Researcher: The target is a VOC domain-containing protein from Actinomycetota: MTGRVVHFEVPFDDADRAKAFYQEAFGWKVEEFPGMDYTIVSSGPTSDQGPTESGYINGGMAPRDAERAFKAPVIVIDVESIDDALKKIGELGGKTAVEKQPVADMGFAAYFTDPEGNVMGLWETAKS

The starting nanobody is: DVQLVESGGGLVHPGGSLRLSCAASGRTSSILATGWFRQAPGKDREFVAAINSGGGKTYYADSVQGRFTISRDNDKNSVYLQMNSLKPEDTAVYYCAAFAPSPGSSGYGFHIYWGRGTQVTVSS

This is the structural model for those sequences.
């Protein structure tokens, strides 16, 4: 499937404050692994394959990072090919913000700026 | 997926030592960090130690700093926790955990994979 929103990322300046806020406000399950600057967020029932009920999207929280253009919440869009998507984005007035990078052996991520100035993520699942 | 199997737990006297092992299998190349958590009866699971896959940087809870040492053997896909100077308050089930990207068609993300745990009892 292409064009599907599959993930969100929320920047923080204070990890404990952000964790407490979203847990208390919305009941998000928030998991941390010391040594990793990434907080796992489940917004509803979840397995190791992702959300198990329709309407839920899971995400993460991580430190704000101006060098990676991570200053505001980001949604991540699933695509067949990041290379093709970034080319089309460029033709439509967007720009690459972070070049395609592998994520372990699972797939690839990239980030772009749309013509309104919003930073968005792209995900491409690796072929088996 | 990632599968984790702990071993090495047991009963020891205060001041004794144990070495826990965590053997990883499955998509082990995707693991970004491996560590140990523990849970005593009636308490929340708490962090003990972790080691990152990249540069091998280690992290320890204050309660175990200087007594426990985490290490990794990449050839065996295994992580070890050397526990010295054990105290009764170290009694718990010890869980191996791995931080890795989540596989699957339902979305992109990360997941913490857990072993089934191994019991450590420190008692006279």
């Amino acid at each position: 499937m292409t064009g599907r929103v599959v993930h969100f990322e929320v920047p923080f300046d204070d990890a404990d404050r952000a964790k407490a806020f979203y847990q208390e406000a919305f009941g998000w399950k928030v998991e941390e692994f010391p040594g990793m600057d990434y907080t796992i967020v489940s917004s509803g029932p979840t397995s190791d394959q992702g959300p198990t009920e329709s309407g839920y999207i899971n995400g993460g929280m991580a430190p704000r990072d101006a060098e990676r253009a991570f200053k505001a919440p980001v949604i991540v869009i699933d695509v067949e090919s990041i290379d093709d998507a970034l080319k089309k984005i460029g033709e439509l007035g967007g720009k690459t913000a972070v070049e395609k990078q592998p994520v372990a052996d699972m797939g690839f991520a990239a980030y772009f700026t749309d013509p309104e100035g919003n930073v968005m993520g792209l995900w491409e699942t690796a072929k088996s | 997926d990632v599968q984790l199997v702990e071993s090495g737990g047991g009963l020891v006297h205060p001041g004794g030592s144990l070495r826990l092992s965590c053997a990883a299998s499955g998509r082990t190349s995707s693991i970004l960090a491996t560590g140990w958590f523990r849970q005593a009866p009636g308490k929340d699971r708490e962090f003990v130690a972790a080691i990152n896959s990249g540069g091998g940087k280690t992290y320890y809870a204050d309660s175990v700093q200087g007594r426990f040492t985490i290490s990794r053997d990449n050839d065996k896909n295994s992580v070890y926790l050397q526990m010295n100077s054990l105290k009764p308050e170290d009694t718990a089930v010890y869980y191996c955990a791995a931080f890795a990207p989540s596989p699957g068609s339902s979305g992109y993300g990360f997941h913490i994979y857990w072993g089934r745990g191994t019991q450590v009892t420190v008692s006279s």

Where do they meet?

Modeller: Every structure and binding outcome here is computed rather than measured. Numbering is sequential along each chain, with no antibody scheme. The binder's CDR3, helped by CDR1 and the framework, covers a hydrophobic patch of target F33, M36, Y38 and I40. It also reaches the strand at target H7 and the loops around target D48 and D105.

Researcher: What does S30→G do in the binder's CDR1?

Modeller: The serine only grazes target A104 and D105. The substitution is predicted to be tolerated, without improvement, so it is left out. Glycine still brushes A104, suggesting the side chain contributes little here.

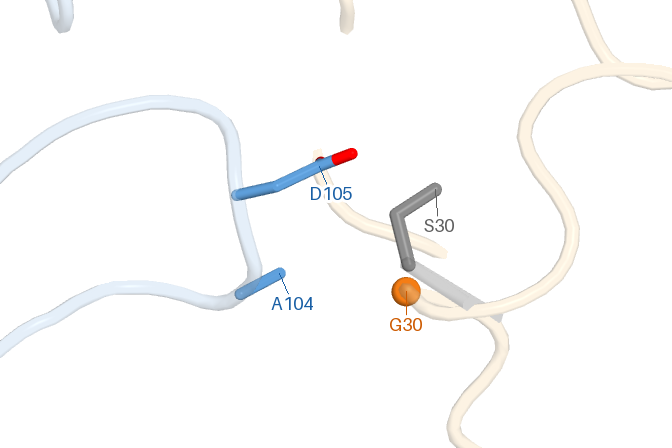
S30→G beside target A104 and D105, with the old side chain gray, the new orange and target residues blue. Here and below, any dashes link polar atoms that lie close in one sampled model; the text counts only contacts that most of the models share.

Researcher: And S102→Q + P103→Y in CDR3?

Modeller: S102 hydrogen-bonds to the target's D48 backbone, and P103 rests against target M106. Predicted binding is about unchanged, so the starting design stays. Glutamine trades the bond for contact with target Q49, while tyrosine still meets M106, perhaps an even exchange.

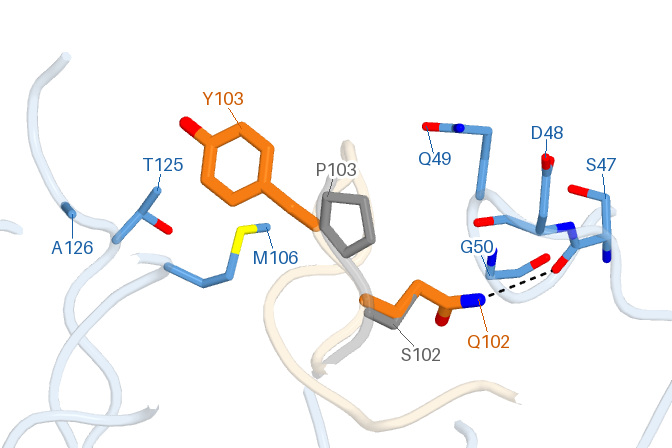
S102→Q + P103→Y near target D48, Q49 and M106.

Researcher: What about S106→P + F110→L?

Modeller: S106 bonds to the target's Q49 backbone, and F110 lies against target Y38 and I40. The pair is a predicted loss. Proline meets target V6 but forfeits the bond, while leucine keeps both neighbours. Either the missing hydroxyl or the missing ring could be responsible.

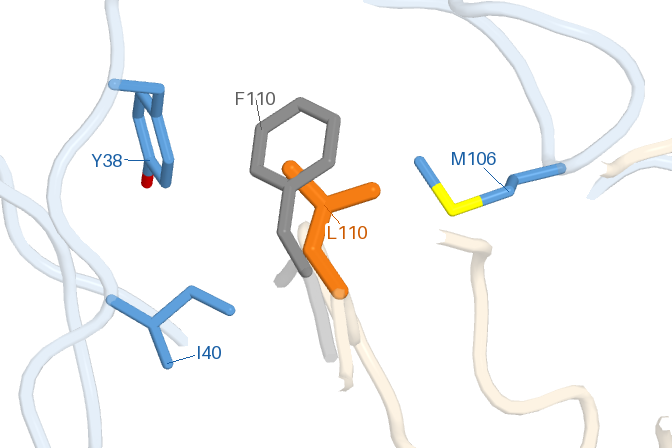
F110→L beside target Y38 and I40.

Researcher: How does F110→Y fare?

Modeller: It adds a hydroxyl to that ring on target Y38 and I40, and is predicted to be tolerated, though it is not kept. Both contacts persist, and the hydroxyl apparently finds no useful partner.

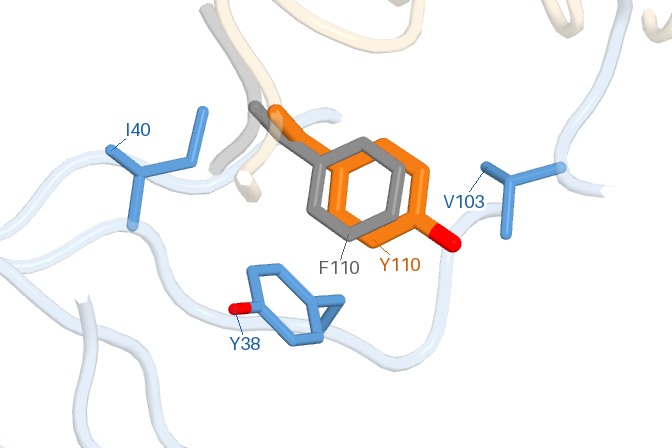
F110→Y with target Y38, I40 and V103.

Researcher: And S102→Y?

Modeller: This replaces the serine bonded to the target's D48 backbone. The variant is predicted to bind more tightly and becomes the working design. Tyrosine spreads across target D48, Q49 and G50, and that broad surface plausibly outweighs one hydrogen bond. Binder S30 also gains a bond to target D105.

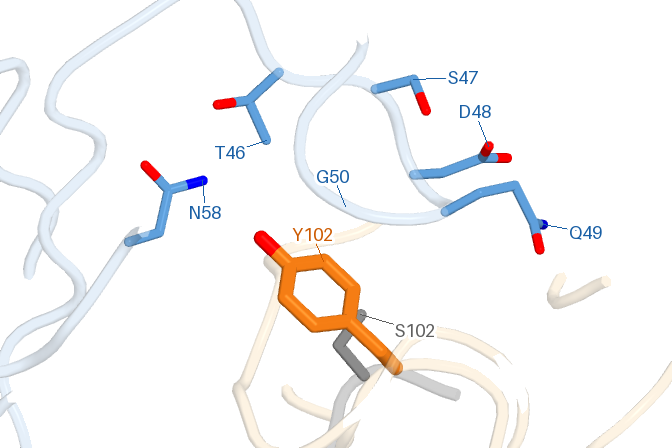
S102→Y beside target D48, Q49 and G50.

Researcher: From there, what does A33→Y do?

Modeller: This CDR1 alanine nestles against target F33 and M36. The result is a large predicted loss. Tyrosine touches the same pair, but binder L32 loses M36, suggesting that the ring crowds a snug space.

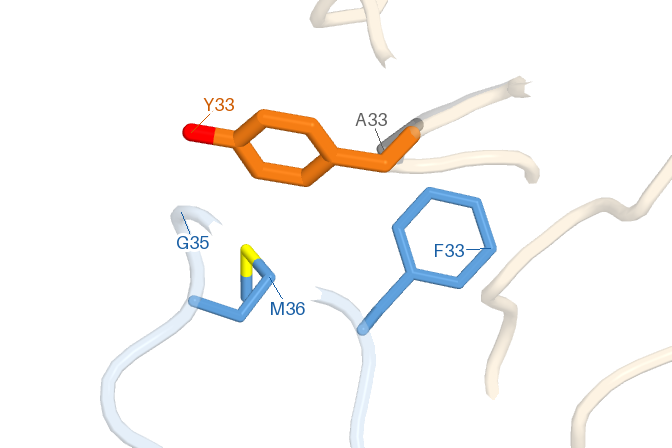
A33→Y with target F33 and M36.

Researcher: What about L32→I + Y102→F?

Modeller: L32 contacts target M36 and A104, while Y102 covers target D48 through G50. The variant is predicted to bind far more weakly. Isoleucine retains only M36, and phenylalanine only D48. Altered branching or the lost hydroxyl may spoil the fit, but their effects cannot be separated.

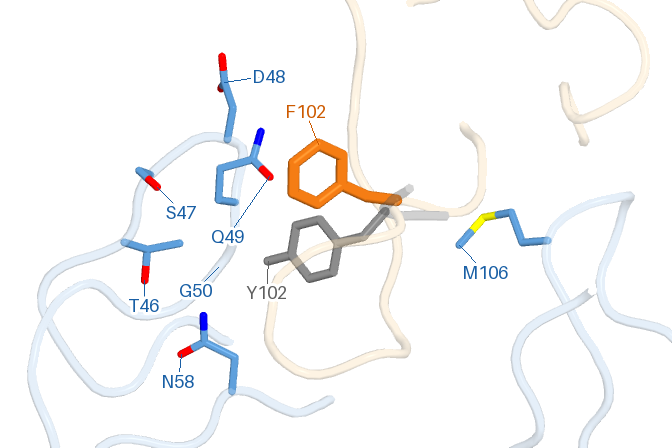
Y102→F near target D48, Q49, G50 and M106.

Researcher: And F99→H + Y102→F?

Modeller: F99 sits in CDR3 against target F33, M36, Y38 and I40, with Y102 on the target's D48 loop. This pair is expected to hurt badly. Histidine loses Y38, while phenylalanine keeps the loop contacts. A smaller, polar ring probably suits the hydrophobic patch poorly, although Y102→F may share the blame.

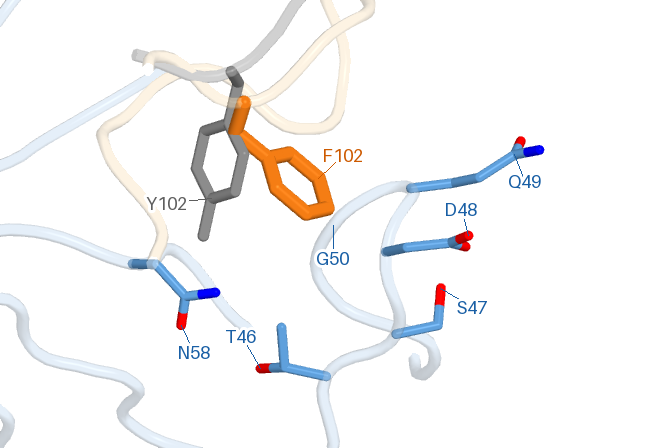
Y102→F alongside target D48, Q49 and G50.

Researcher: How about P101→V?

Modeller: This CDR3 proline touches target A104 and M106. The substitution is predicted to be neutral, and proline stays. Valine keeps M106, so another compact nonpolar residue seems sufficient.

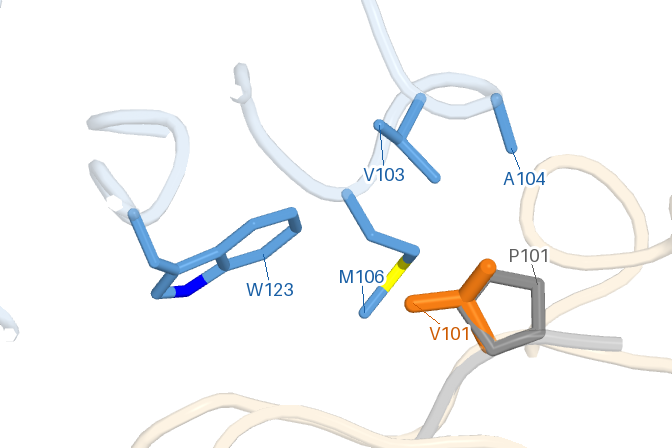
P101→V near target A104 and M106.

Researcher: What happens with R27→G + F99→I?

Modeller: R27, in CDR1, now leans on target M106, and F99 occupies the hydrophobic patch. The combination is predicted to be severely damaging. Glycine makes no lasting contact, and isoleucine misses target Y38. Lost reach at either position could explain it.

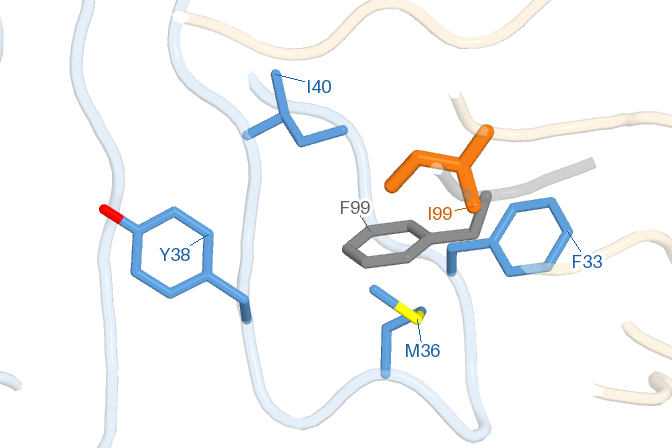
F99→I among target F33, M36, Y38 and I40.

Researcher: And Y113→H, at the end of CDR3?

Modeller: Y113 lies against target D48 and hydrogen-bonds to its backbone. The variant is predicted to bind more weakly. Histidine holds neither contact, probably because it is too short.

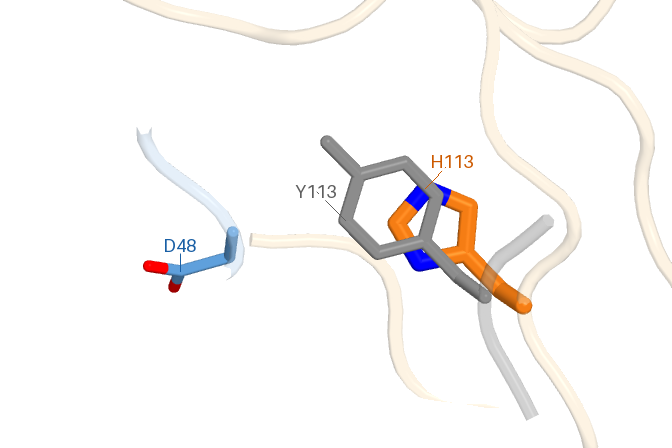
Y113→H near target D48.

Researcher: What about N52→R + G107→S?

Modeller: N52 in CDR2 only skims target G35 and M36, as G107 in CDR3 does target W123. The pair is a predicted gain and joins the working design. Arginine bonds to the G35 backbone and lies along M36. Serine bonds to the backbones of target V6 and N58 and touches target P51. Both plausibly anchor loose positions, but neither is tested alone.

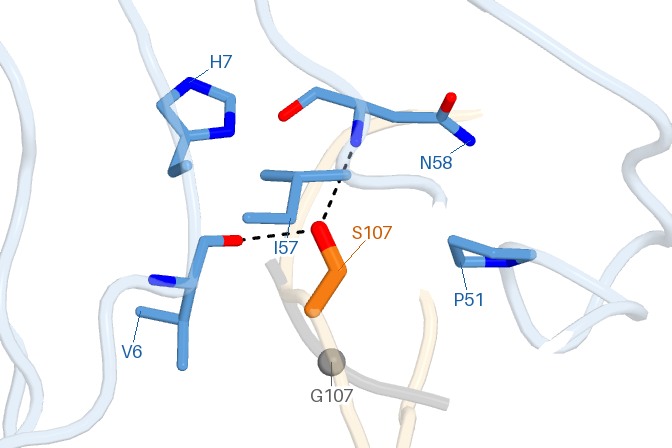
G107→S near target V6, P51 and N58, with the old binder laid onto the new pose.

Researcher: How does T34→M + G104→T compare with that?

Modeller: T34 in CDR1 hardly reaches target F33, and G104 in CDR3 grazes target Q49. Together the substitutions are expected to hurt. Methionine remains marginal and threonine has no stable contact. Binder F37 loses target P34 and binder P103 loses target M106, so the cost may be indirect.

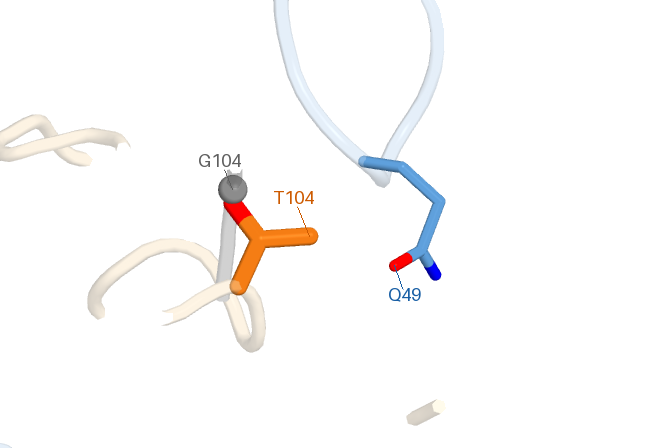
G104→T near target Q49.

Researcher: And F99→Y + P101→V?

Modeller: F99 covers the hydrophobic patch, and P101 meets target A104 and M106. This is a predicted loss. Tyrosine stops packing against target Y38, while valine touches target V103 and M106. Valine's earlier neutrality casts suspicion on tyrosine, though the working design has since changed.

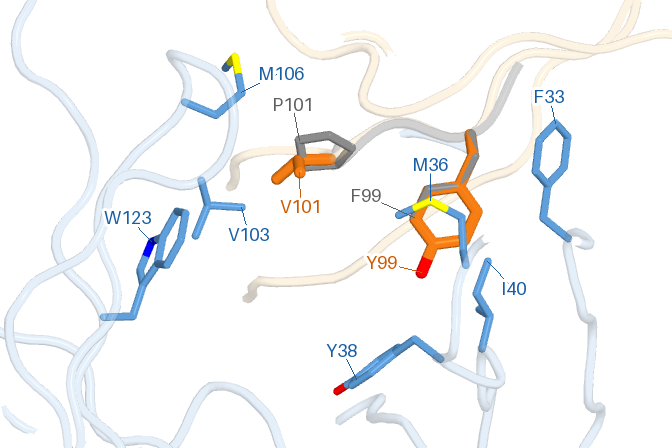
F99→Y + P101→V with target F33, Y38, V103 and M106.

Researcher: What does R27→T do?

Modeller: R27 now only brushes target M106. The substitution is predicted to be damaging. Threonine has no persistent contact, but so small a difference does not explain the result.

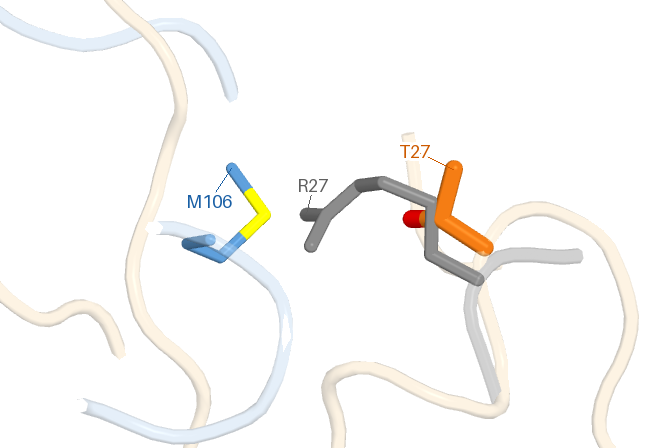
R27→T near target M106.

Researcher: How about P103→A + F110→P?

Modeller: P103 touches target M106, and F110 touches target Y38, I40 and V103. The variant is predicted to bind more weakly. Alanine loses its contact, and the new proline keeps only Y38 and I40. Reduced packing or a reshaped CDR3 backbone could be the cause.

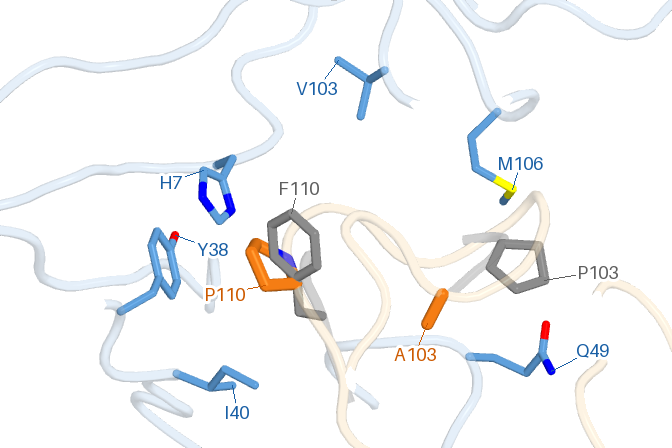
P103→A + F110→P with target Y38, I40, V103 and M106.

Researcher: And F99→Y by itself?

Modeller: The phenylalanine contacts target F33, M36, Y38 and I40. Adding the hydroxyl is a predicted loss. Tyrosine gains a hydrogen bond to the Y38 backbone but loses its packing against that residue, suggesting that nonpolar fit matters more here.

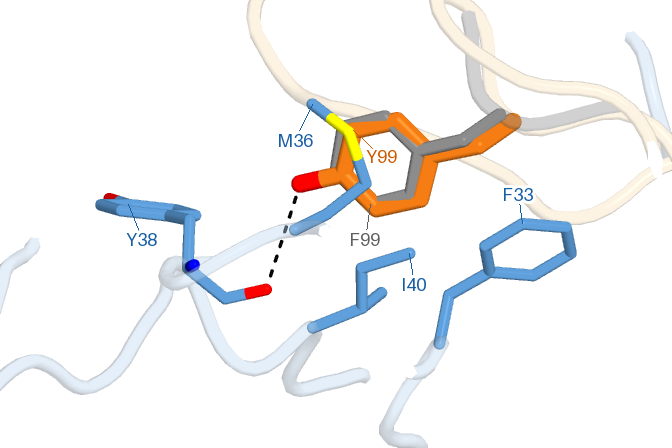
F99→Y among target F33, M36, Y38 and I40.

Researcher: What about S29→G?

Modeller: This CDR1 serine hydrogen-bonds to target D105. The substitution is predicted to be tolerated, but is not carried forward. Glycine merely grazes target A104 and D105, and binder S30, which also bonds to D105, may make the serine dispensable.

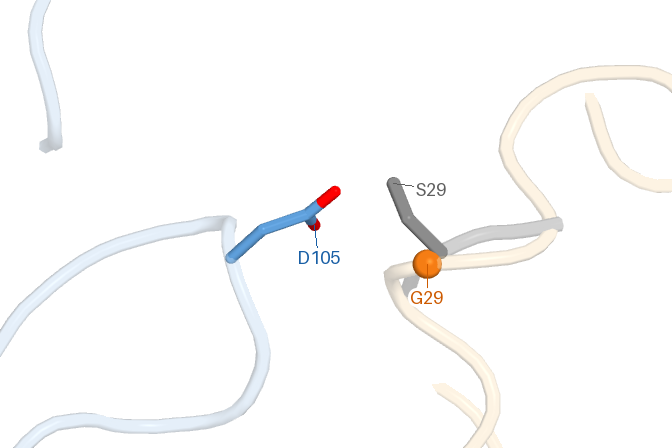
S29→G beside target D105.

Researcher: Which design comes out best overall?

Modeller: The one carrying N52→R + S102→Y + G107→S, which has a confidently modelled interface and is predicted to bind more tightly than the start: DVQLVESGGGLVHPGGSLRLSCAASGRTSSILATGWFRQAPGKDREFVAAIRSGGGKTYYADSVQGRFTISRDNDKNSVYLQMNSLKPEDTAVYYCAAFAPYPGSSSYGFHIYWGRGTQVTVSS

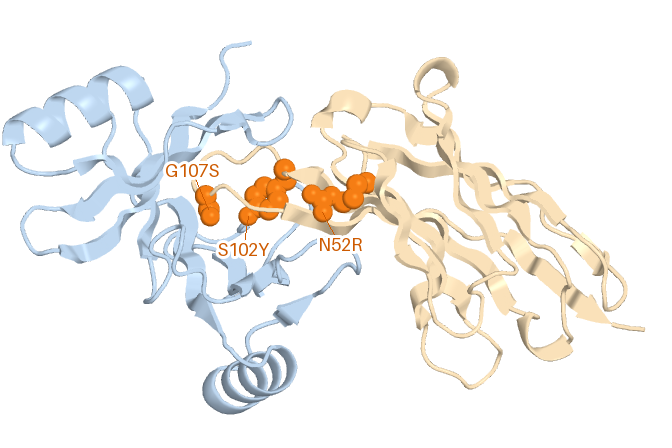
The final complex, with the target pale blue, the binder pale orange and side chains that differ from the start as orange spheres.

Researcher: What does this target want from a binder?

Modeller: The predictions favor a closely fitted hydrophobic centre: phenylalanine at binder position 99, a small residue at 33, and an aromatic ring at 110. Binder Y108 also contacts the target's H7 strand and W123, though no variant tests it.

Around that centre, they favor tyrosines at binder 102 and 113 against the target's D48 loop, and arginine at 52 together with serine at 107, both bonding to target backbone. Binder R27 is worth keeping, while positions 29, 30 and 101 each tolerate the substitution tried alone.

They argue against a bulky ring at binder 33, added polarity at 99, a shorter side chain at 113, and the pairs that strip the hydroxyl from binder Y102.